The target is the Cupin 2 conserved barrel domain protein from Thermovirga: MKKGNFYLMPEGEKGQEIIEKLLENQAMWIERITSFGSKTPEGVWYDQDTDEWVLLVKGRAQLEFEDGFLLDLNEGDWVFIPAGERHRVTYTSFDPSCLWLAIHMKKPGERP

The starting nanobody, numbered sequentially along its chain: QVQLQESGGGLVQAGGSLRLSCAASGNVSIILTTGWYRQAPGKERELVASITTLGYKLYADSVKGRFTISRDNAKNTVYLQMNSLKPEDTAVYYCAASREYLLFDSVANEESYDYWGQGTQVTVSS

Folding the sequences together gives this model.
């Protein structure tokens, strides 16, 4: 049995992020991400092989998708990002710091 | 101690493909992020792509859709598949590794990387 409290956040400095793998099996893994005002660097994009479900537990953030679509996230908002859908984090709040729950689901190995 | 060895560079015509390899040796279990950087003559070194052991992949806007980063855990090797190469891709490509997960601003900060390879030349002719 494993137990934890999601609000017991690690300490970090401005501009840092801390990633902790909470659970993992052959189909998926779960992470806690703590960001302290950091964001995706200018001109850099995530493009992942896994489906991702992400919840902003604390703080405020903004995502950008291809073609410039902007999505604001407030505390409690979640988003599902399919594998291969490019995105970046354009903003994360520092006061308060952001607390994220991410779930990665492996795609089947078949892609056209 | 970790050693990184790049290979796979060379001369290729525009539109062609190359696959770079970054083989890690030594205490490889401490590596959590691997990145590819490149430096063209007279330019600053820039992030091209990165991958974490958690499967996060990031790409510079200039290479997205053309380059693919991947990892073979059994061989402790990270690959950069470069397709549809352009003359502006001509550079020395460096592999870098960090003992931390680098997802945000830190992924593009060279000081976040603990280990660097010696570089491999990629030349794309028109």
């Amino acid at each position: 049995m494993k137990k934890g409290n999601f609000y017991l956040m690690p300490e970090g400095e401005k501009g840092q992020e801390i990633i902790e793998k909470l659970l993992e099996n052959q189909a998926m893994w779960i992470e806690r991400i703590t960001s302290f005002g950091s964001k995706t660097p200018e001109g850099v994009w995530y493009d992942q092989d896994t489906d991702e479900w992400v919840l902003l537990v604390k703080g405020r953030a903004q995502l950008e998708f291809e073609d410039g679509f902007l999505l604001d996230l407030n505390e409690g908002d979640w988003v599902f990002i399919p594998a291969g859908e490019r995105h970046r984090v354009t903003y994360t709040s520092f006061d308060p710091s952001c607390l994220w729950l991410a779930i990665h689901m492996k795609k089947p190995g078949e892609r056209p | 101690q970790v050693q990184l060895q790049e290979s796979g560079g060379g001369l290729v015509q525009a539109g062609g493909s190359l696959r770079l390899s970054c083989a890690a040796s030594g205490n490889v279990s401490i590596i959590l992020t691997t990145g590819w950087y490149r430096q063209a003559p007279g330019k600053e070194r820039e992030l091209v792509a990165s991958i974490t052991t958690l499967g996060y992949k990031l790409y510079a806007d200039s290479v997205k859709g053309r380059f693919t980063i991947s990892r073979d855990n059994a061989k402790n090797t990270v690959y950069l598949q470069m397709n549809s190469l352009k003359p502006e891709d001509t550079a020395v490509y460096y592999c870098a590794a960090s003992r931390e997960y680098l997802l945000f601003d830190s992924v593009a900060n060279e000081e976040s990387y603990d280990y660097w390879g010696q570089g491999t030349q990629v030349t794309v002719s028109s």

All structures and binding changes described here are computed predictions, not measurements.

Our model estimates that the first mutant, L54H/G55L/Y56D/Y101V, greatly diminishes binding. In the parent, meaning the best design so far, Leu54 and Tyr101 rest against target Ile19, while Tyr56 hydrogen-bonds to target Glu31 and His104. The mutant cannot be placed reliably on the target. An aspartate facing Glu31 would plausibly be repelled, but any of the edits could contribute, and none is kept.

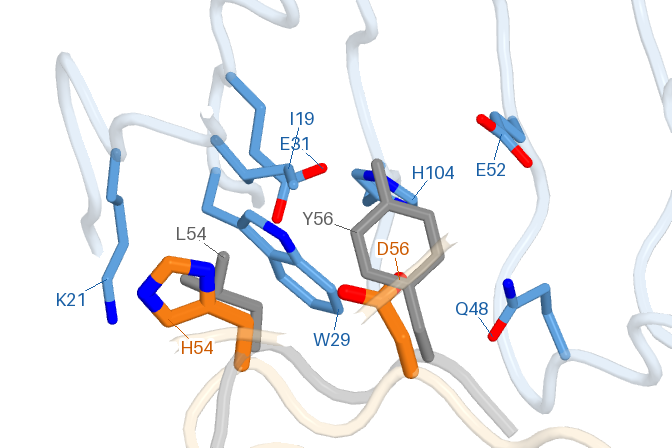
Binder edits Y56D and L54H near target Lys21, Trp29, Glu31 and His104, with old side chains gray, new ones orange and target residues blue. In every panel, a dashed line is a polar contact in that particular model; the text counts only contacts that most of the models share.

D105K is worth a look because, on its own, it severely impairs predicted binding. The parent's Asp105, in CDR3, lies against target Lys39, and their backbones share a hydrogen bond. Lysine could in principle keep that bond, yet no dependable complex emerges. The likely trouble is the charge reversal, which puts a positive side chain beside a target lysine. Asp105 stays.

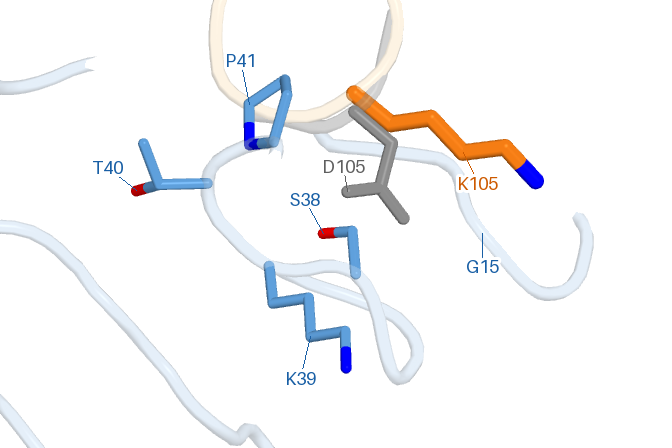
Binder edit D105K with target Ser38, Lys39, Thr40 and Pro41.

The predicted consequence of K57L/Y59E/D105W is much weaker binding. In the parent's CDR2, Lys57 and Tyr59 pair their backbones with target Asp47 and Trp45, and Lys57 forms a salt bridge with target Asp49. Leucine cannot make that bridge, glutamate would bring negative charge toward Asp47, and tryptophan removes the acid beside target Lys39. These are only candidate causes, since the mutant's position is uncertain. The parent is retained.

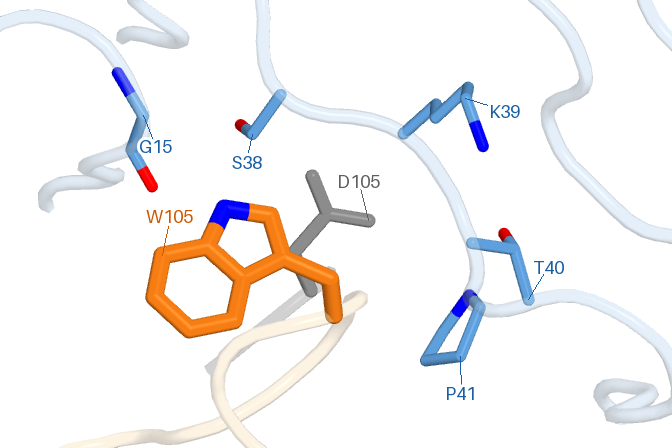
Binder edit D105W, laid onto the parent's pose, near target Ser38, Lys39 and Pro41.

Owing to G55H/Y56L/K57Y/F104E, the modelled complex weakens sharply and has no well-defined arrangement. The parent's Phe104 sits among target Glu17, Ile33, Ser35, Ser38, Lys39 and Val89, where a glutamate would meet both nonpolar groups and another acid. The CDR2 edits also remove the hydroxyl of Tyr56 and the charge of Lys57. The effects cannot be separated, and the set is dropped.

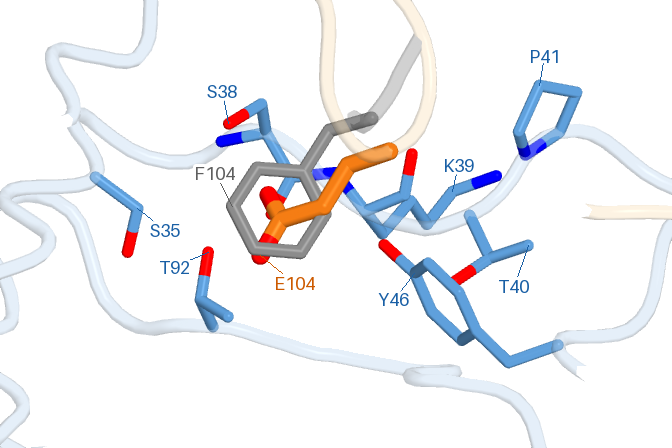
Binder edit F104E, superimposed on the parent's pose, among target Ser35, Ser38, Lys39 and Tyr46.

Under L58F, predicted binding to the target is far worse. Leu58 in CDR2 nestles against target Val44 and Tyr46, between the binder residues that pair with the target's backbone. With phenylalanine there, no convincing binding mode is found. Both side chains are hydrophobic, so shape is the probable issue: a rigid ring may not fit where the chains run so close. Leu58 remains.

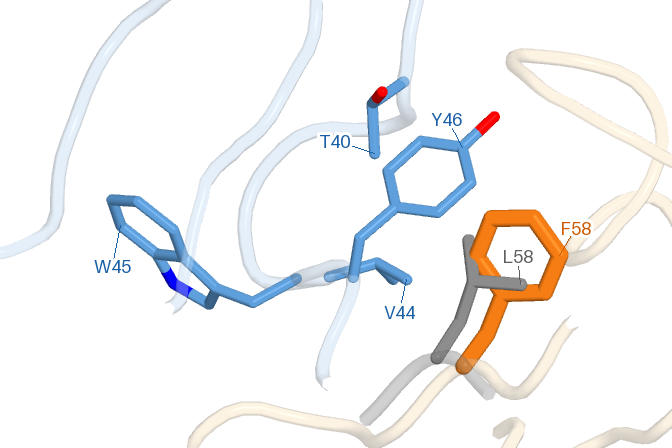
Binder edit L58F beside target Val44, Trp45 and Tyr46.

With the parent as the baseline, A108V lowers predicted affinity for the target. Alanine and valine at this CDR3 position both touch target Pro41, and the mutant even adds a hydrogen bond from the backbone of binder Lys57 to target Gln48. The contacts do not explain the decline, and Ala108 is kept.

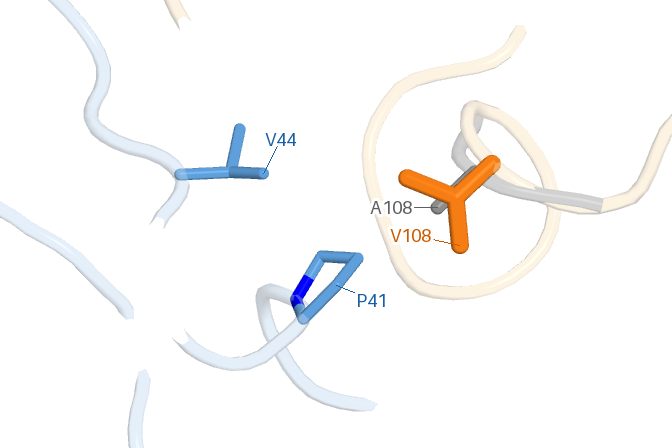
Binder edit A108V with target Pro41 and Val44.

Our model estimates that F104D diminishes binding drastically. The broad contact of the phenyl ring, which reaches target Ile33 and Val89, is beyond a short aspartate, and the mutant finds no reliable placement. A negative charge partly shielded from water and close to target Glu17 is a plausible cause. The edit is discarded.

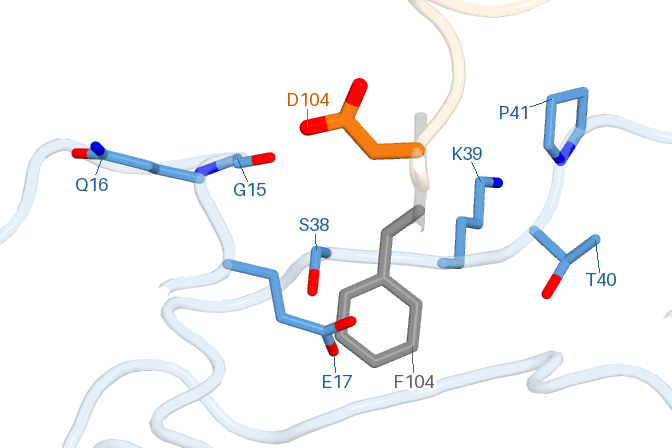
Binder edit F104D near target Glu17, Ser38, Lys39 and Thr40.

V107Y is worth examining because it is expected to impair binding badly. The parent's Val107 leans on target Pro41, in a loop that binder Ala108 also touches. The tyrosine mutant yields no trustworthy complex, which suggests that this spot suits a compact nonpolar group better than a long aromatic one. Val107 stays.

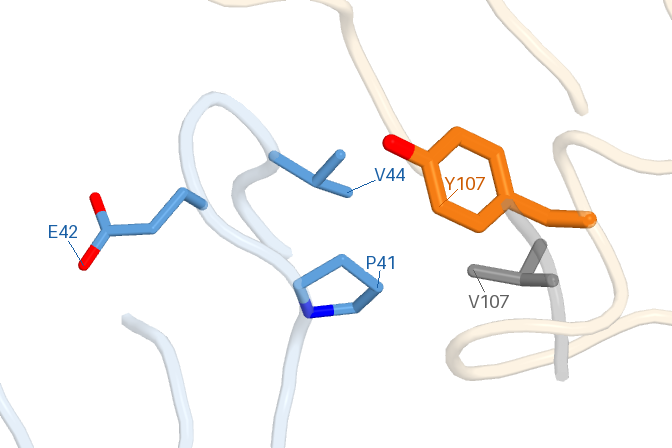
Binder edit V107Y beside target Pro41, Glu42 and Val44.

The computed consequence of F104N is stronger binding. Asparagine gives up the ring's contacts with target Ile33 and Val89 and instead hydrogen-bonds to target Glu17, Thr40 and Tyr46. Its neighbours adjust: binder Leu103 and Ser106 lose their hydrogen bonds to the target, while Leu103 settles against Tyr46. Farther off, binder Arg71 bonds to the backbone of target Pro112.

Aspartate is nearly the same size, so the contrast probably reflects chemistry: a neutral amide can donate a hydrogen bond to Glu17, whereas a carboxylate would repel it. This mutant becomes the parent.

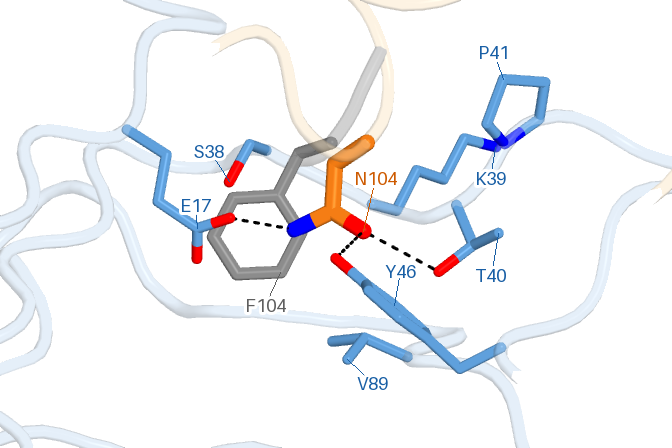
Binder edit F104N among target Glu17, Lys39, Thr40 and Tyr46.

Owing to L32R/Y56R/N104F/D105E, the predicted complex strengthens. Like the tyrosine before it, Arg56 hydrogen-bonds to target His104, but it also forms salt bridges with target Glu31 and Glu52 and a hydrogen bond to target Gln48. The restored Phe104 again reaches target Ile33 and Val89. Glu105 keeps the backbone bond to target Lys39 and touches target Ser38, while Arg32 in CDR1 makes no lasting contact.

A positive side chain in an acidic patch is an appealing explanation, though no mutant isolates it, and the gain does not show that phenylalanine beats asparagine. All these edits pass into the new parent.

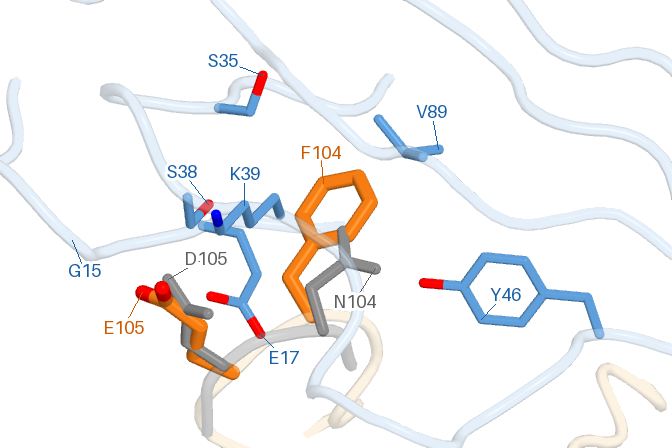
Binder edits N104F and D105E with target Glu17, Ser38, Lys39, Tyr46 and Val89.

Under K57R/F104N/A108L, modelled binding is much worse. Arg57 preserves the backbone bond to target Asp47 and the salt bridge with target Asp49, and Leu108 still meets target Pro41. Asn104 again trades nonpolar contact for hydrogen bonds. Elsewhere, binder Lys64 loses touch with target Trp45, and binder Leu103 loses its backbone bond to target Glu17.

Since F104N helped earlier, either its value depends on the surrounding sequence or its companions outweigh it. Leu108 is a suspect, given the result with valine there. The parent is unchanged.

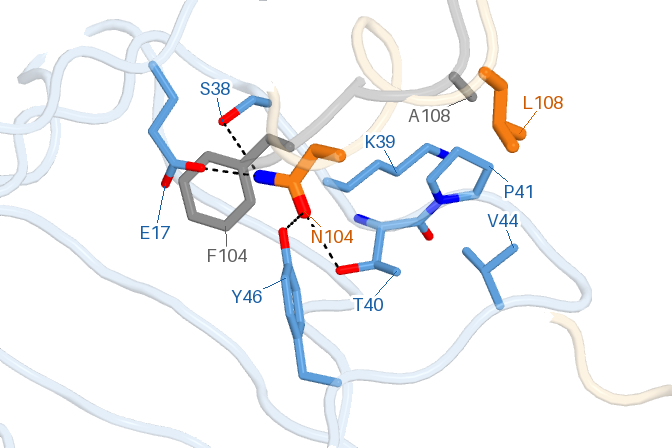
Binder edits F104N and A108L near target Glu17, Thr40, Pro41 and Tyr46.

Relative to the parent, R56T/L58V/L102R/L103A lowers predicted affinity steeply. Thr56 touches target Tyr46 but has none of arginine's salt bridges with target Glu31 and Glu52. Ala103 retains its backbone hydrogen bonds while losing leucine's contact with target Ile19, Ile33 and Tyr46. Val58 stays against target Val44 and Tyr46, and position 102 only grazes the target either way. The losses at 56 and 103 look the likeliest causes, and nothing is carried forward.

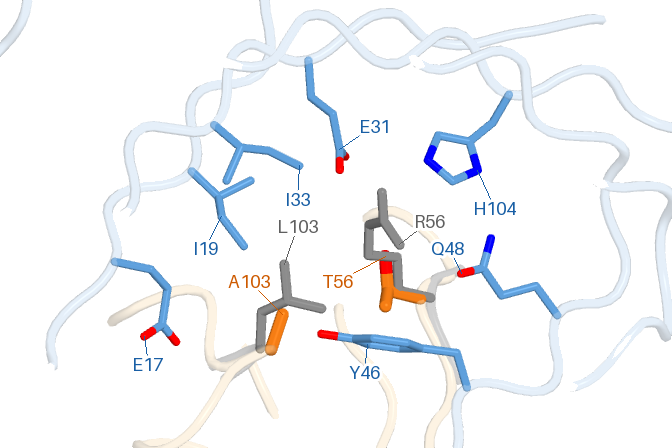
Binder edits R56T and L103A with target Ile19, Glu31, Ile33, Tyr46 and His104.

Our model estimates that R56N/Y101I/F104Y greatly diminishes binding, leaving the nanobody without a clear placement. Asn56 lacks the reach and charge that arginine offers target Glu31 and Glu52. Ile101 reshapes the side chain that meets target Ile19, and Tyr104 adds a hydroxyl to a closely surrounded ring. Which matters most is unresolved, and the parent stands.

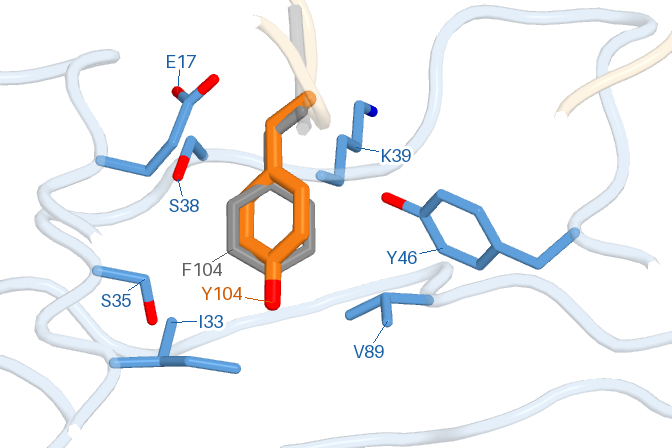
Binder edit F104Y among target Glu17, Ile33, Ser35, Tyr46 and Val89.

L54F/G55N/L58Y/E105T merits a look because it strongly impairs predicted binding. In the parent, Leu54 lies against target Lys21, Trp29 and Glu31, with Gly55 just brushing Trp29. The mutant gives no credible structure to compare. It does echo earlier single edits by putting a ring at binder position 58 and removing the acid beside target Lys39, and either could contribute. These edits are set aside.

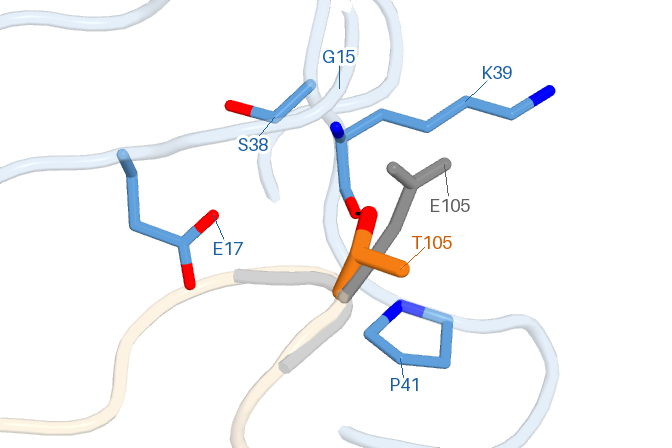
Binder edit E105T near target Glu17, Ser38 and Lys39.

The expected consequence of K57R/Y101N/F104N is far weaker binding. Arg57 keeps its bonds to target Asp47 and Asp49, Asn101 still touches target Ile19, and Asn104 bonds to target Glu17, Thr40 and Tyr46. However, binder Leu103 loses its backbone hydrogen bonds, and binder Lys64 leaves target Trp45 and sits near the like-charged target Arg86. Both unfavorable mutants containing F104N also carry K57R, so neither edit can be singled out. The parent is kept.

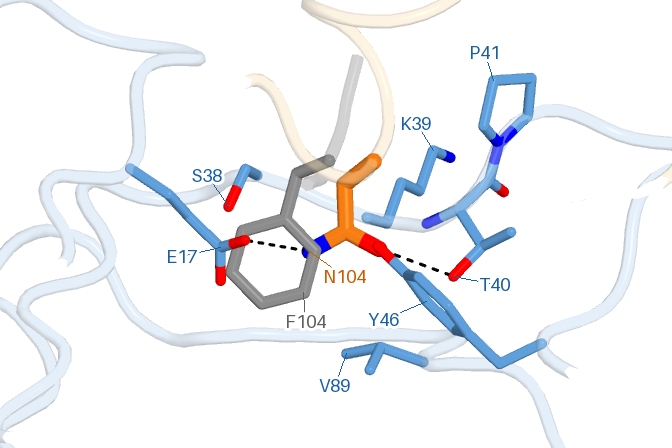
Binder edit F104N with target Glu17, Lys39, Thr40 and Tyr46.

Owing to T53S/E110P/Y113W, the computed complex strengthens. Position 53 in CDR2 and positions 110 and 113 in CDR3 make no persistent contact with the target before or after, and binder Arg56 actually loses its hydrogen bond to target Gln48. The contacts therefore do not account for the gain. An indirect effect, such as proline stiffening CDR3, is possible but speculative. The mutant becomes the parent.

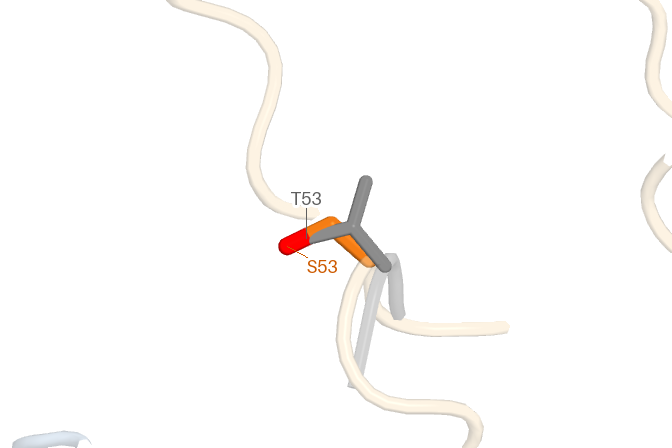
Binder edit T53S, with no target residue near enough to be drawn.

Against this parent, L102Y lowers predicted affinity by a wide margin. Leu102 hardly reaches target Glu17, whereas tyrosine rests against it. Next door, however, binder Leu103 loses its contact with target Ile19 and Tyr46, including its backbone bond to the latter. The new contact seems to come at the expense of a more valuable neighbour, and Leu102 stays.

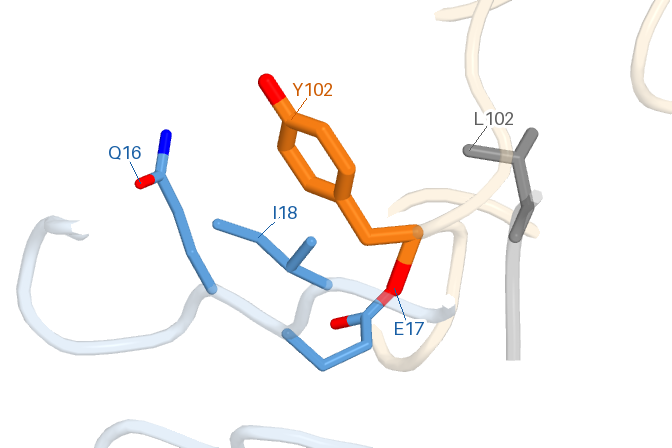
Binder edit L102Y beside target Gln16, Glu17 and Ile18.

The best design overall carries L32R/T53S/Y56R/D105E/E110P/Y113W. Its interface is modelled with confidence, and it is predicted to bind far better than the starting nanobody.

Its sequence is: QVQLQESGGGLVQAGGSLRLSCAASGNVSIIRTTGWYRQAPGKERELVASITSLGRKLYADSVKGRFTISRDNAKNTVYLQMNSLKPEDTAVYYCAASREYLLFESVANPESWDYWGQGTQVTVSS

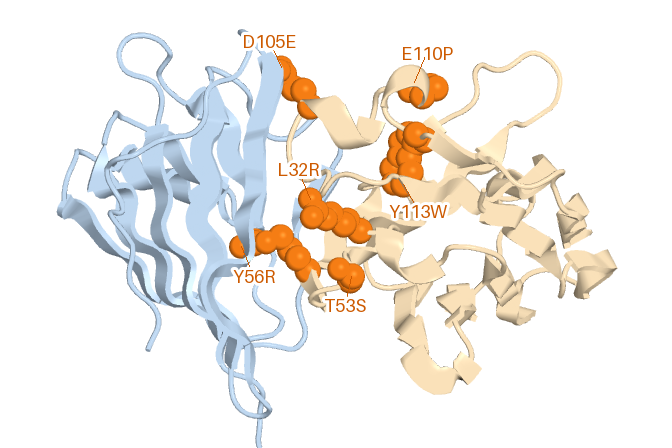
The whole final complex, with the target pale blue, the binder pale orange and side chains that differ from the start as orange spheres.

The predictions favor a binder that holds this target through both CDR2 and CDR3. In CDR2, they favor arginine at 56 facing target Glu31 and Glu52, although it arrived alongside other edits, and leucine at 58 against target Val44 and Tyr46. The best design also keeps Leu54 on target Trp29 and Lys57 bridging to target Asp49. The backbones of binder residues 57, 59 and 61 pair with target Asp47, Trp45 and Gly43, and framework Lys64 adds a salt bridge with target Glu66.

In CDR3, the favored pattern has Tyr101 and Leu103 covering target Ile19, an acidic residue at 105 beside target Lys39, and compact Val107 and Ala108 on target Pro41. Binder position 104 takes phenylalanine for broad nonpolar contact or, at least in the starting sequence, asparagine for hydrogen bonds.

Single edits to the binder argue against aspartate at 104, lysine at 105, aromatic rings at 58, 102 and 107, and extra bulk at 108. Combined edits suggest, less firmly, avoiding short side chains at 56 and changes that strip Leu103 of its contacts.